Scientist: The target is bacterial L-rhamnose mutarotase: MSLEVVAFKMQLNPGQSAEYKRRHDDIWPELSQALRDAGVIDYSIHLDDETNTLFAVMKRKTNHGLDELSNTDLMQRWWAHMADIMQTNPDNVPISTPLTNLFEL

The starting nanobody, numbered sequentially rather than by an antibody scheme, is: QLQLQESGPGLVKPSETLSLTCTVSGGVSIKGGAYWGWIRQPPGKGLEWIGHIYYTGTAVYEPSLENRVTISVDTSKNQFSLKLSSVTAADTAVYYCAREGAFGAFDHRGQGTLVTVSS

A model of the two together, with the target as the first chain:
């Protein structure tokens, strides 16, 4: 099955980097498994402290199940759990912007 | 099932404003938890992100285009639109409207419409 690498950015609230890291260090085991089951192979999130911009890079199957995961109670509960420390839409989905892929070794 | 359809003039004169509308249909409301975006593909080049809008009116634009682009939403018509001012031949492209998913990827897009900038 084909794989793809995508990147996107999100916005962390000022002063929340340690809390963001702590919550992801304590990621719910069922969410971690659900991401893998949806076809996520690798996923990393990085912070630019100057702008509070979160940069995400994800490797996943091209036939991934992330749209289905996004509609689950599990994913929605995680987004609600995170919504107080980052910028979200009114329904708690993180505001995200796709990034252009310019190079892959 | 979600359907997106671009409409607007296929020919625009240099220095004028390119204007397109995307109609969202198939039983899907633009007032969802998604972003509604515009992308384009110039001849012989890859896809270029122009920007997106949330249904409440908040828009984000590609920085290099920010001073020429406006994206608007009309929830009563289930539509969103693109205006790109001061066009040149470099703006000739196939323009697509799209829904952007929660993880920053386009999960659905229209068929595309060619817009040619020509004197």
């Amino acid at each position: 099955m084909s794989l793809e690498v995508v990147a996107f950015k999100m916005q962390l609230n000022p002063g929340q980097s340690a809390e963001y890291k702590r919550r992801h260090d304590d990621i719910w085991p069922e969410l971690s498994q659900a991401l893998r089951d949806a076809g996520v192979i690798d996923y990393s999130i990085h912070l630019d402290d100057e702008t509070n911009t979160l940069f995400a890079v994800m490797k996943r199957k091209t036939n991934h199940g992330l749209d289905e995961l996004s509609n689950t109670d599990l994913m929605q509960r995680w987004w609600a759990h995170m919504a107080d420390i980052m910028q979200t839409n009114p329904d708690n989905v993180p505001i995200s912007t796709p990034l252009t892929n310019l190079f892959e070794l | 099932q979600l359907q997106l359809q671009e409409s607007g003039p296929g020919l625009v004169k240099p220095s004028e404003t390119l204007s397109l509308t995307c109609t969202v249909s198939g039983g899907v409301s633009i007032k969802g938890g998604a972003y509604w975006g515009w992308i384009r593909q110039p001849p012989g080049k890859g896809l270029e992100w122009i920007g997106h809008i949330y249904y409440t009116g908040t828009a984000v634009y590609e920085p290099s285009l920010e001073n020429r682009v406006t994206i608007s939403v009309d929830t009563s018509k289930n539509q969103f639109s693109l205006k790109l001012s001061s066009v040149t031949a470099a703006d000739t492209a196939v323009y697509y409207c799209a829904r952007e998913g929660a993880f920053g990827a386009f999960d659905h897009r229209g068929q595309g419409t060619l817009v040619t900038v020509s004197s």

Colleague: All structures and outcomes here are computed predictions, unverified by measurement.

Scientist: What do the binder substitutions V60L, F103W and D107E do together?

Colleague: They come out ahead in the prediction and become the running best. In CDR3, F103 sits against the target's F8, M58, L66 and W79. The larger tryptophan also reaches L69, S70 and M75, and its backbone hydrogen-bonds to target R60. Binder L60 rests more fully on target T97, while E107 meets target H64 but stays near the like-charged D67. Filling the hydrophobic pocket plausibly helps, though no substitution is isolated.

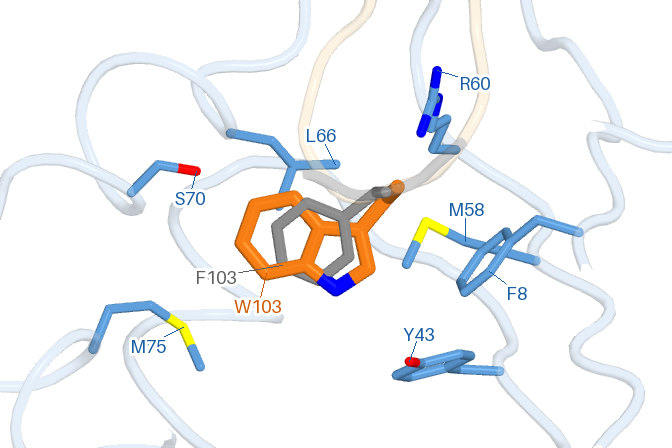
F103W, with the old side chain gray, the new one orange, and target residues including F8, M58, L66 and M75 blue. Only one of the repeated predictions is pictured each time, with dashes for its possible hydrogen bonds; the discussion ignores those that don't recur across predictions.

Scientist: Building on that, what about G33A, Y35T and E100R?

Colleague: That step comes out far behind. Binder Y35, in CDR1, had hydrogen-bonded to target N89 and the backbone of P94 and S96, whereas G33 and E100 only grazed the target. The variant has no reliable placement. Losing tyrosine is a likely cause, but the other substitutions may contribute.

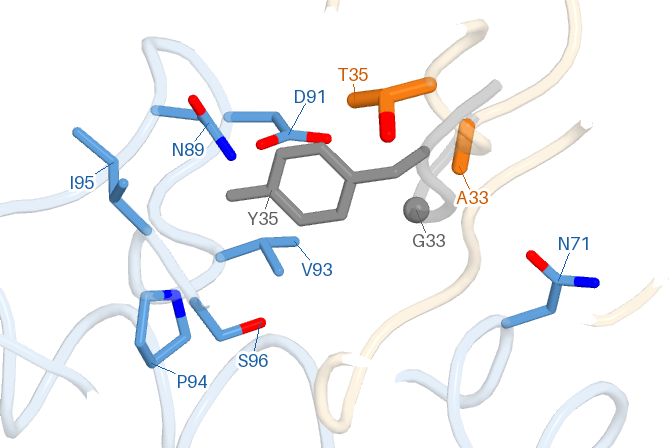
Y35T and G33A near target N89, V93, P94 and S96.

Scientist: And T56Q, in CDR2?

Colleague: It falls far behind. Threonine lay against target P90, and with glutamine the complex cannot be modelled confidently. The longer side chain may not fit beside that loop.

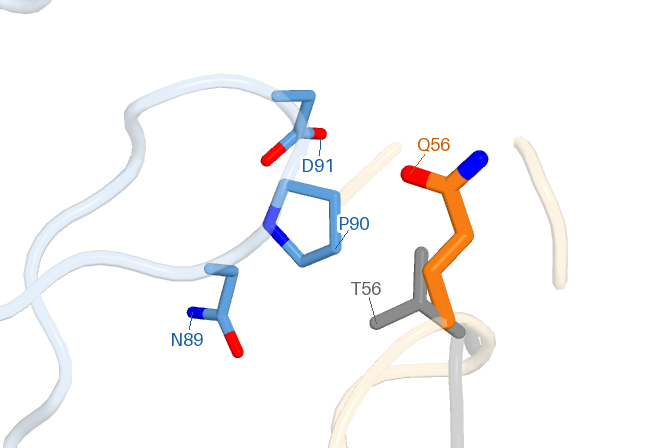
T56Q laid onto the earlier pose, beside target N89, P90 and D91.

Scientist: How does Y35H fare?

Colleague: Far behind the running best, with no dependable pose. Histidine is aromatic and polar, but probably too short to reproduce tyrosine's hydrogen bonds across target N89, P94 and S96.

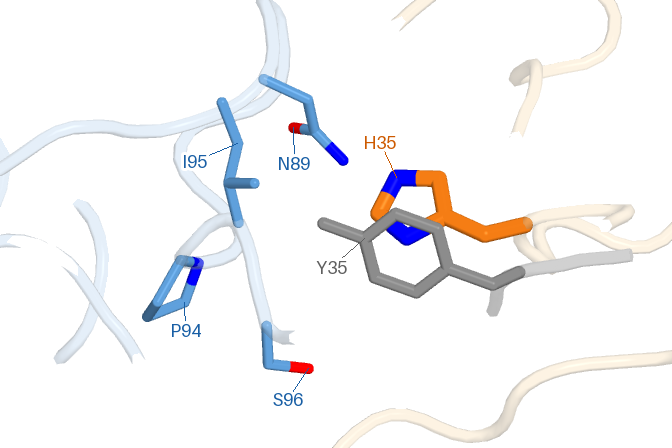
Y35H with target N89, P94, I95 and S96.

Scientist: What happens with R99S in CDR3?

Colleague: The prediction puts it far behind. Arginine formed a salt bridge with target D67. Serine has neither the charge nor the reach for that, which may be why the binder's placement becomes uncertain.

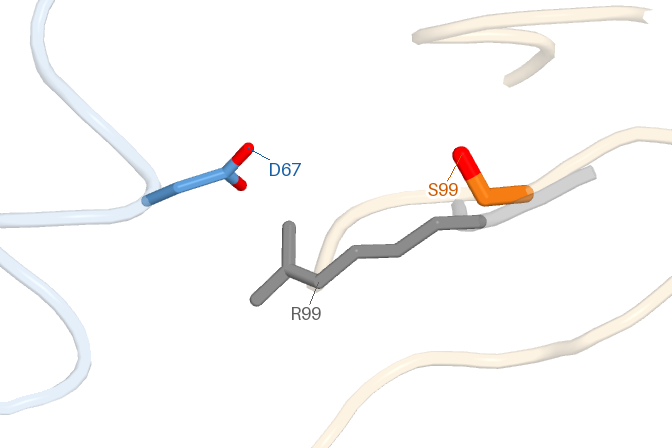
R99S beside target D67.

Scientist: And Y54T in CDR2?

Colleague: It also comes out far behind. Tyrosine lay across target N89, D91 and V93 and hydrogen-bonded to D91. No clear pose emerges with threonine, which presumably cannot span that surface.

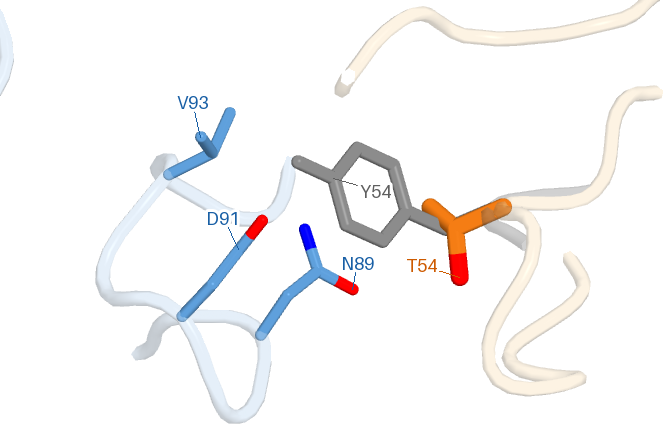
Y54T laid onto the earlier pose, with target N89, D91 and V93.

Scientist: What does Y35A do?

Colleague: It leaves the design far behind, without a trustworthy pose. Alanine's methyl group cannot hydrogen-bond to target N89, P94 or S96, again suggesting that tyrosine anchors the binder to this loop.

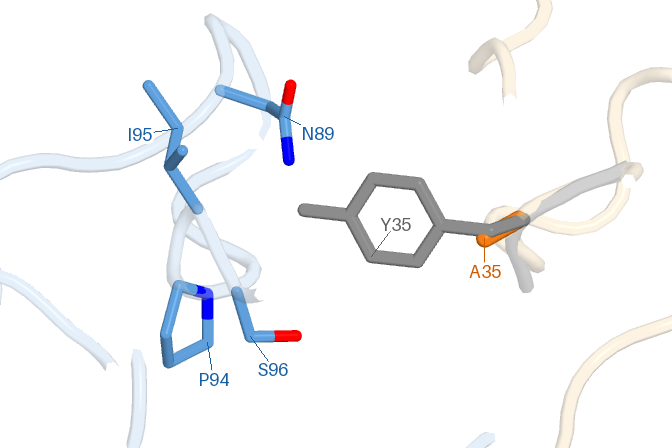
Y35A laid onto the earlier pose, near target N89, P94 and S96.

Scientist: How about T56V?

Colleague: That comes out behind. Valine has nearly threonine's shape and still touches target P90, so the contacts don't explain the loss. The missing hydroxyl may matter.

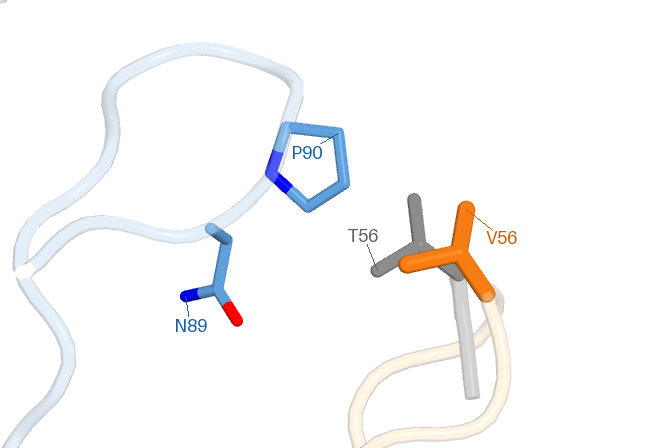
T56V beside target N89 and P90.

Scientist: And G32D in CDR1?

Colleague: It lands far behind. Glycine only brushed target D91, and the variant cannot be placed reliably. Aspartate might repel D91, or the binder's loop may need glycine's flexibility.

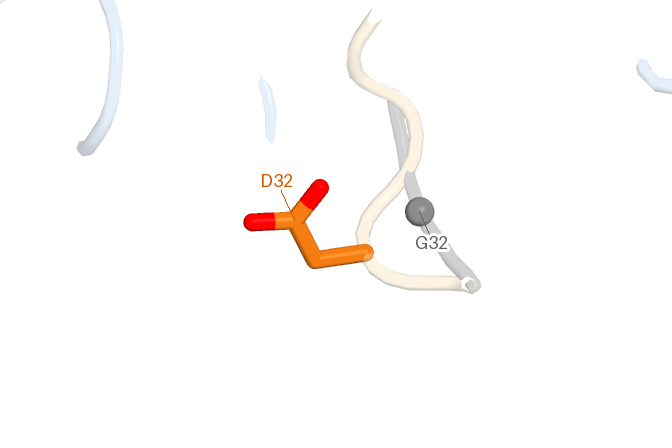
G32D laid onto the earlier pose, with no target residue close enough to draw.

Scientist: What comes of E107S?

Colleague: It comes out ahead and joins the running best. Glutamate touched target H64 but held a negative charge near target D67. Neutral serine just skims D67, so relief of repulsion is the likely benefit. The gain comes even though binder H52 and L60 lose their packing against target T97.

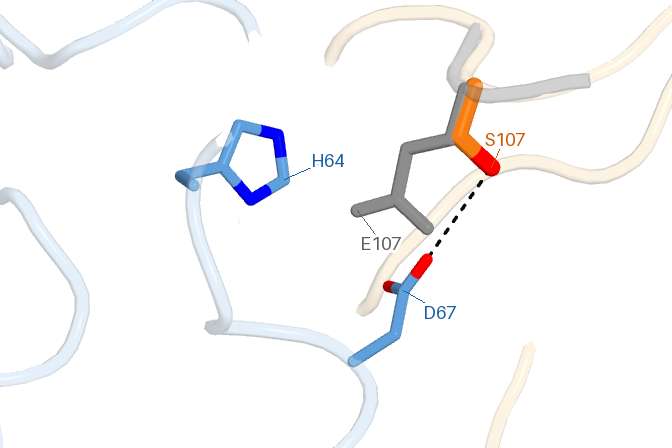
E107S with target H64 and D67.

Scientist: What about G33R in CDR1?

Colleague: This step comes out far ahead and is carried forward. Glycine had no consistent contact, whereas arginine lies against target S70, Q76 and V93. No salt bridge appears, so the benefit seems to come from a long side chain spanning the target's helical region and its loop.

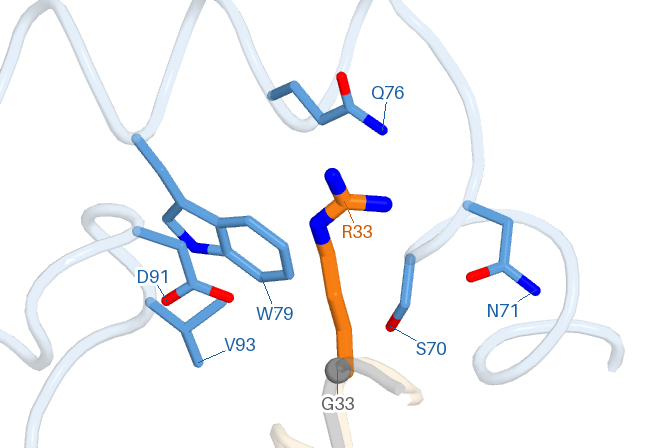
G33R among target residues including S70, Q76 and V93.

Scientist: And T58Q in CDR2?

Colleague: It finishes behind the new running best. Threonine rested on target I95, while glutamine only grazes target N89 and P90, apparently trading a snug contact for marginal ones.

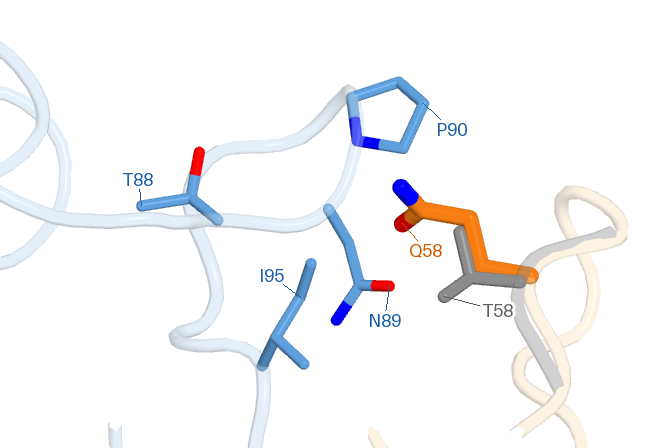
T58Q near target N89, P90 and I95.

Scientist: How does Y54F do?

Colleague: It drops far behind. Without the hydroxyl, the ring still touches target D91 but loses its hydrogen bond there and its packing on N89 and V93. The binder shifts: its R33 and Y35 gain bonds to target D91, but R33 leaves target S70 and V93, and Y35 loses target P94. The hydroxyl therefore seems to help align the wider interface.

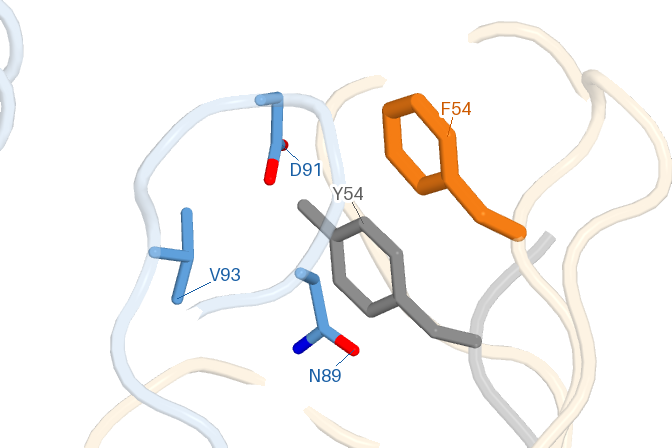
Y54F with target N89, D91 and V93.

Scientist: And R33N?

Colleague: Far behind in the prediction. The shorter asparagine gives up target S70, Q76 and V93 and scarcely reaches D91. The binder moves, and although its G104 gains a hydrogen bond to target S96, its Y35 and H52 lose theirs to the target backbone. That supports a need for reach at position 33.

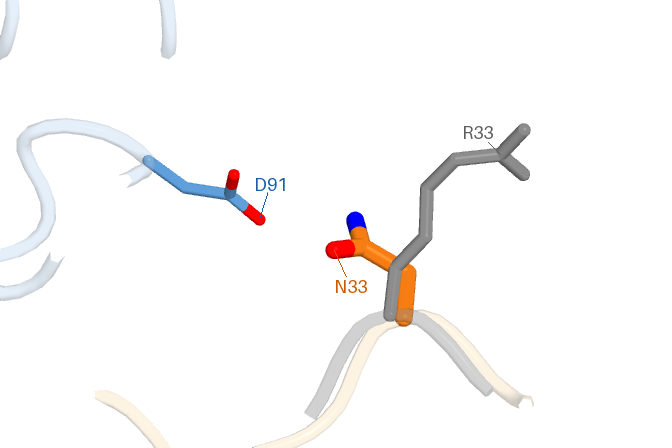
R33N near target D91, with the old binder laid onto the new pose.

Scientist: What about T56H, W103R and S107D together?

Colleague: They come out far behind, and no pose is convincing. The step puts a bulkier residue by target P90, offers a charge to the hydrophobic pocket, and restores an acid near target D67. Any of these could hurt, and their effects can't be separated.

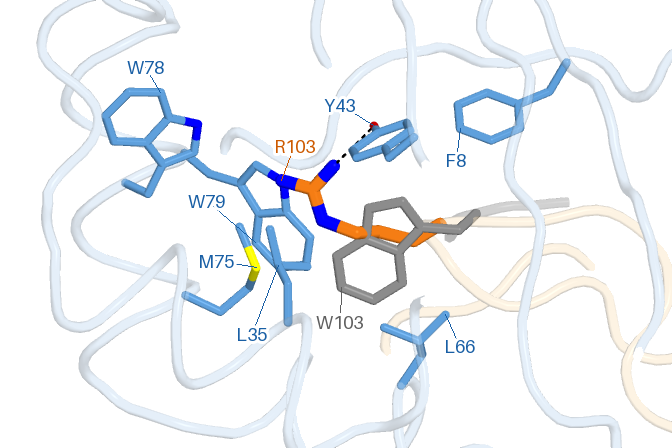
W103R with target residues including F8, L66, M75 and W79.

Scientist: And R33T, Y54H and A105F?

Colleague: That combination comes out behind. Binder T33 touches target W79 and V93 but loses S70 and Q76. Binder H54 keeps the hydrogen bond to target D91 but loses V93. In CDR3, A105 sat against target V6, whereas phenylalanine merely brushes target R60, and neighbouring G104 loses its backbone bond to R60. Several modest losses may add up.

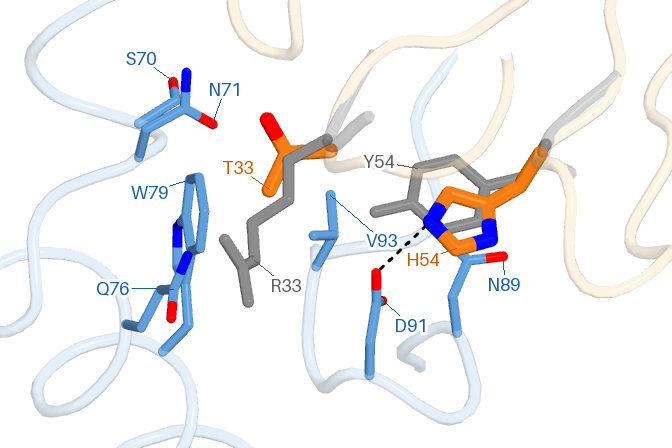
R33T and Y54H with target residues including W79, N89, D91 and V93.

Scientist: What about R33T with Y54T and A105Y?

Colleague: This one falls far behind. Binder T33 hydrogen-bonds to target N71, and Y105 trades target V6 for R60 and H64, but T54 makes no lasting contact. The binder repositions, pulling its Y35 off the backbone of target P94 and S96, and its W49 off target P98. That fits the other losses at position 54, without isolating the cause.

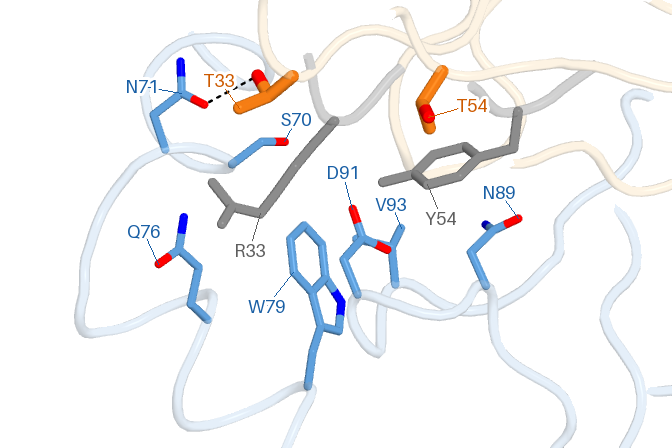
R33T and Y54T with target residues including N71, N89, D91 and V93.

Scientist: How does Y35H fare now that the binder carries R33 and S107?

Colleague: It comes out behind, though this time with a defined pose. Histidine keeps the hydrogen bond to target N89 and touches I95, but misses the backbone of P94 and S96. Binder G104 also loses its bond to target R60. New contacts elsewhere, with target N71 and P98, apparently don't compensate.

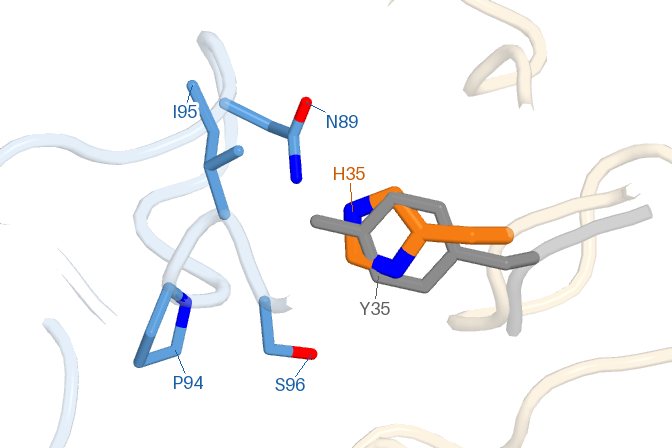
Y35H beside target N89, P94, I95 and S96.

Scientist: Which design is best overall?

Colleague: The one carrying G33R, V60L, F103W and D107S relative to the start. It comes out far ahead of that design, with a confidently predicted interface: QLQLQESGPGLVKPSETLSLTCTVSGGVSIKGRAYWGWIRQPPGKGLEWIGHIYYTGTALYEPSLENRVTISVDTSKNQFSLKLSSVTAADTAVYYCAREGAWGAFSHRGQGTLVTVSS

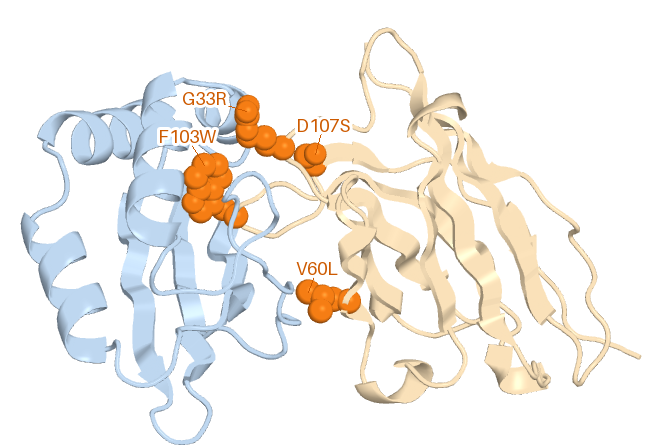
The final complex, with the target pale blue, the binder pale orange, and side chains that differ from the start as orange spheres.

Scientist: So what does this target want from a binder?

Colleague: The predictions favor a large aromatic at binder position 103, in the pocket around target F8, M58, L66 and W79, although tryptophan's benefit is never isolated. They favor tyrosines at 35 and 54, whose length and hydroxyls suit the target loop from N89 to S96, and a long arginine at 33 reaching target S70, Q76 and V93. Near target D67, they favor a positive residue at 99 and a small neutral one at 107.

Around that core, they favor keeping binder G32 and the compact threonines at 56 and 58. The changes to avoid are acids near target D67 or at binder position 32, longer side chains at 56 and 58, a short residue at 33, and anything that shortens either tyrosine or removes its hydroxyl.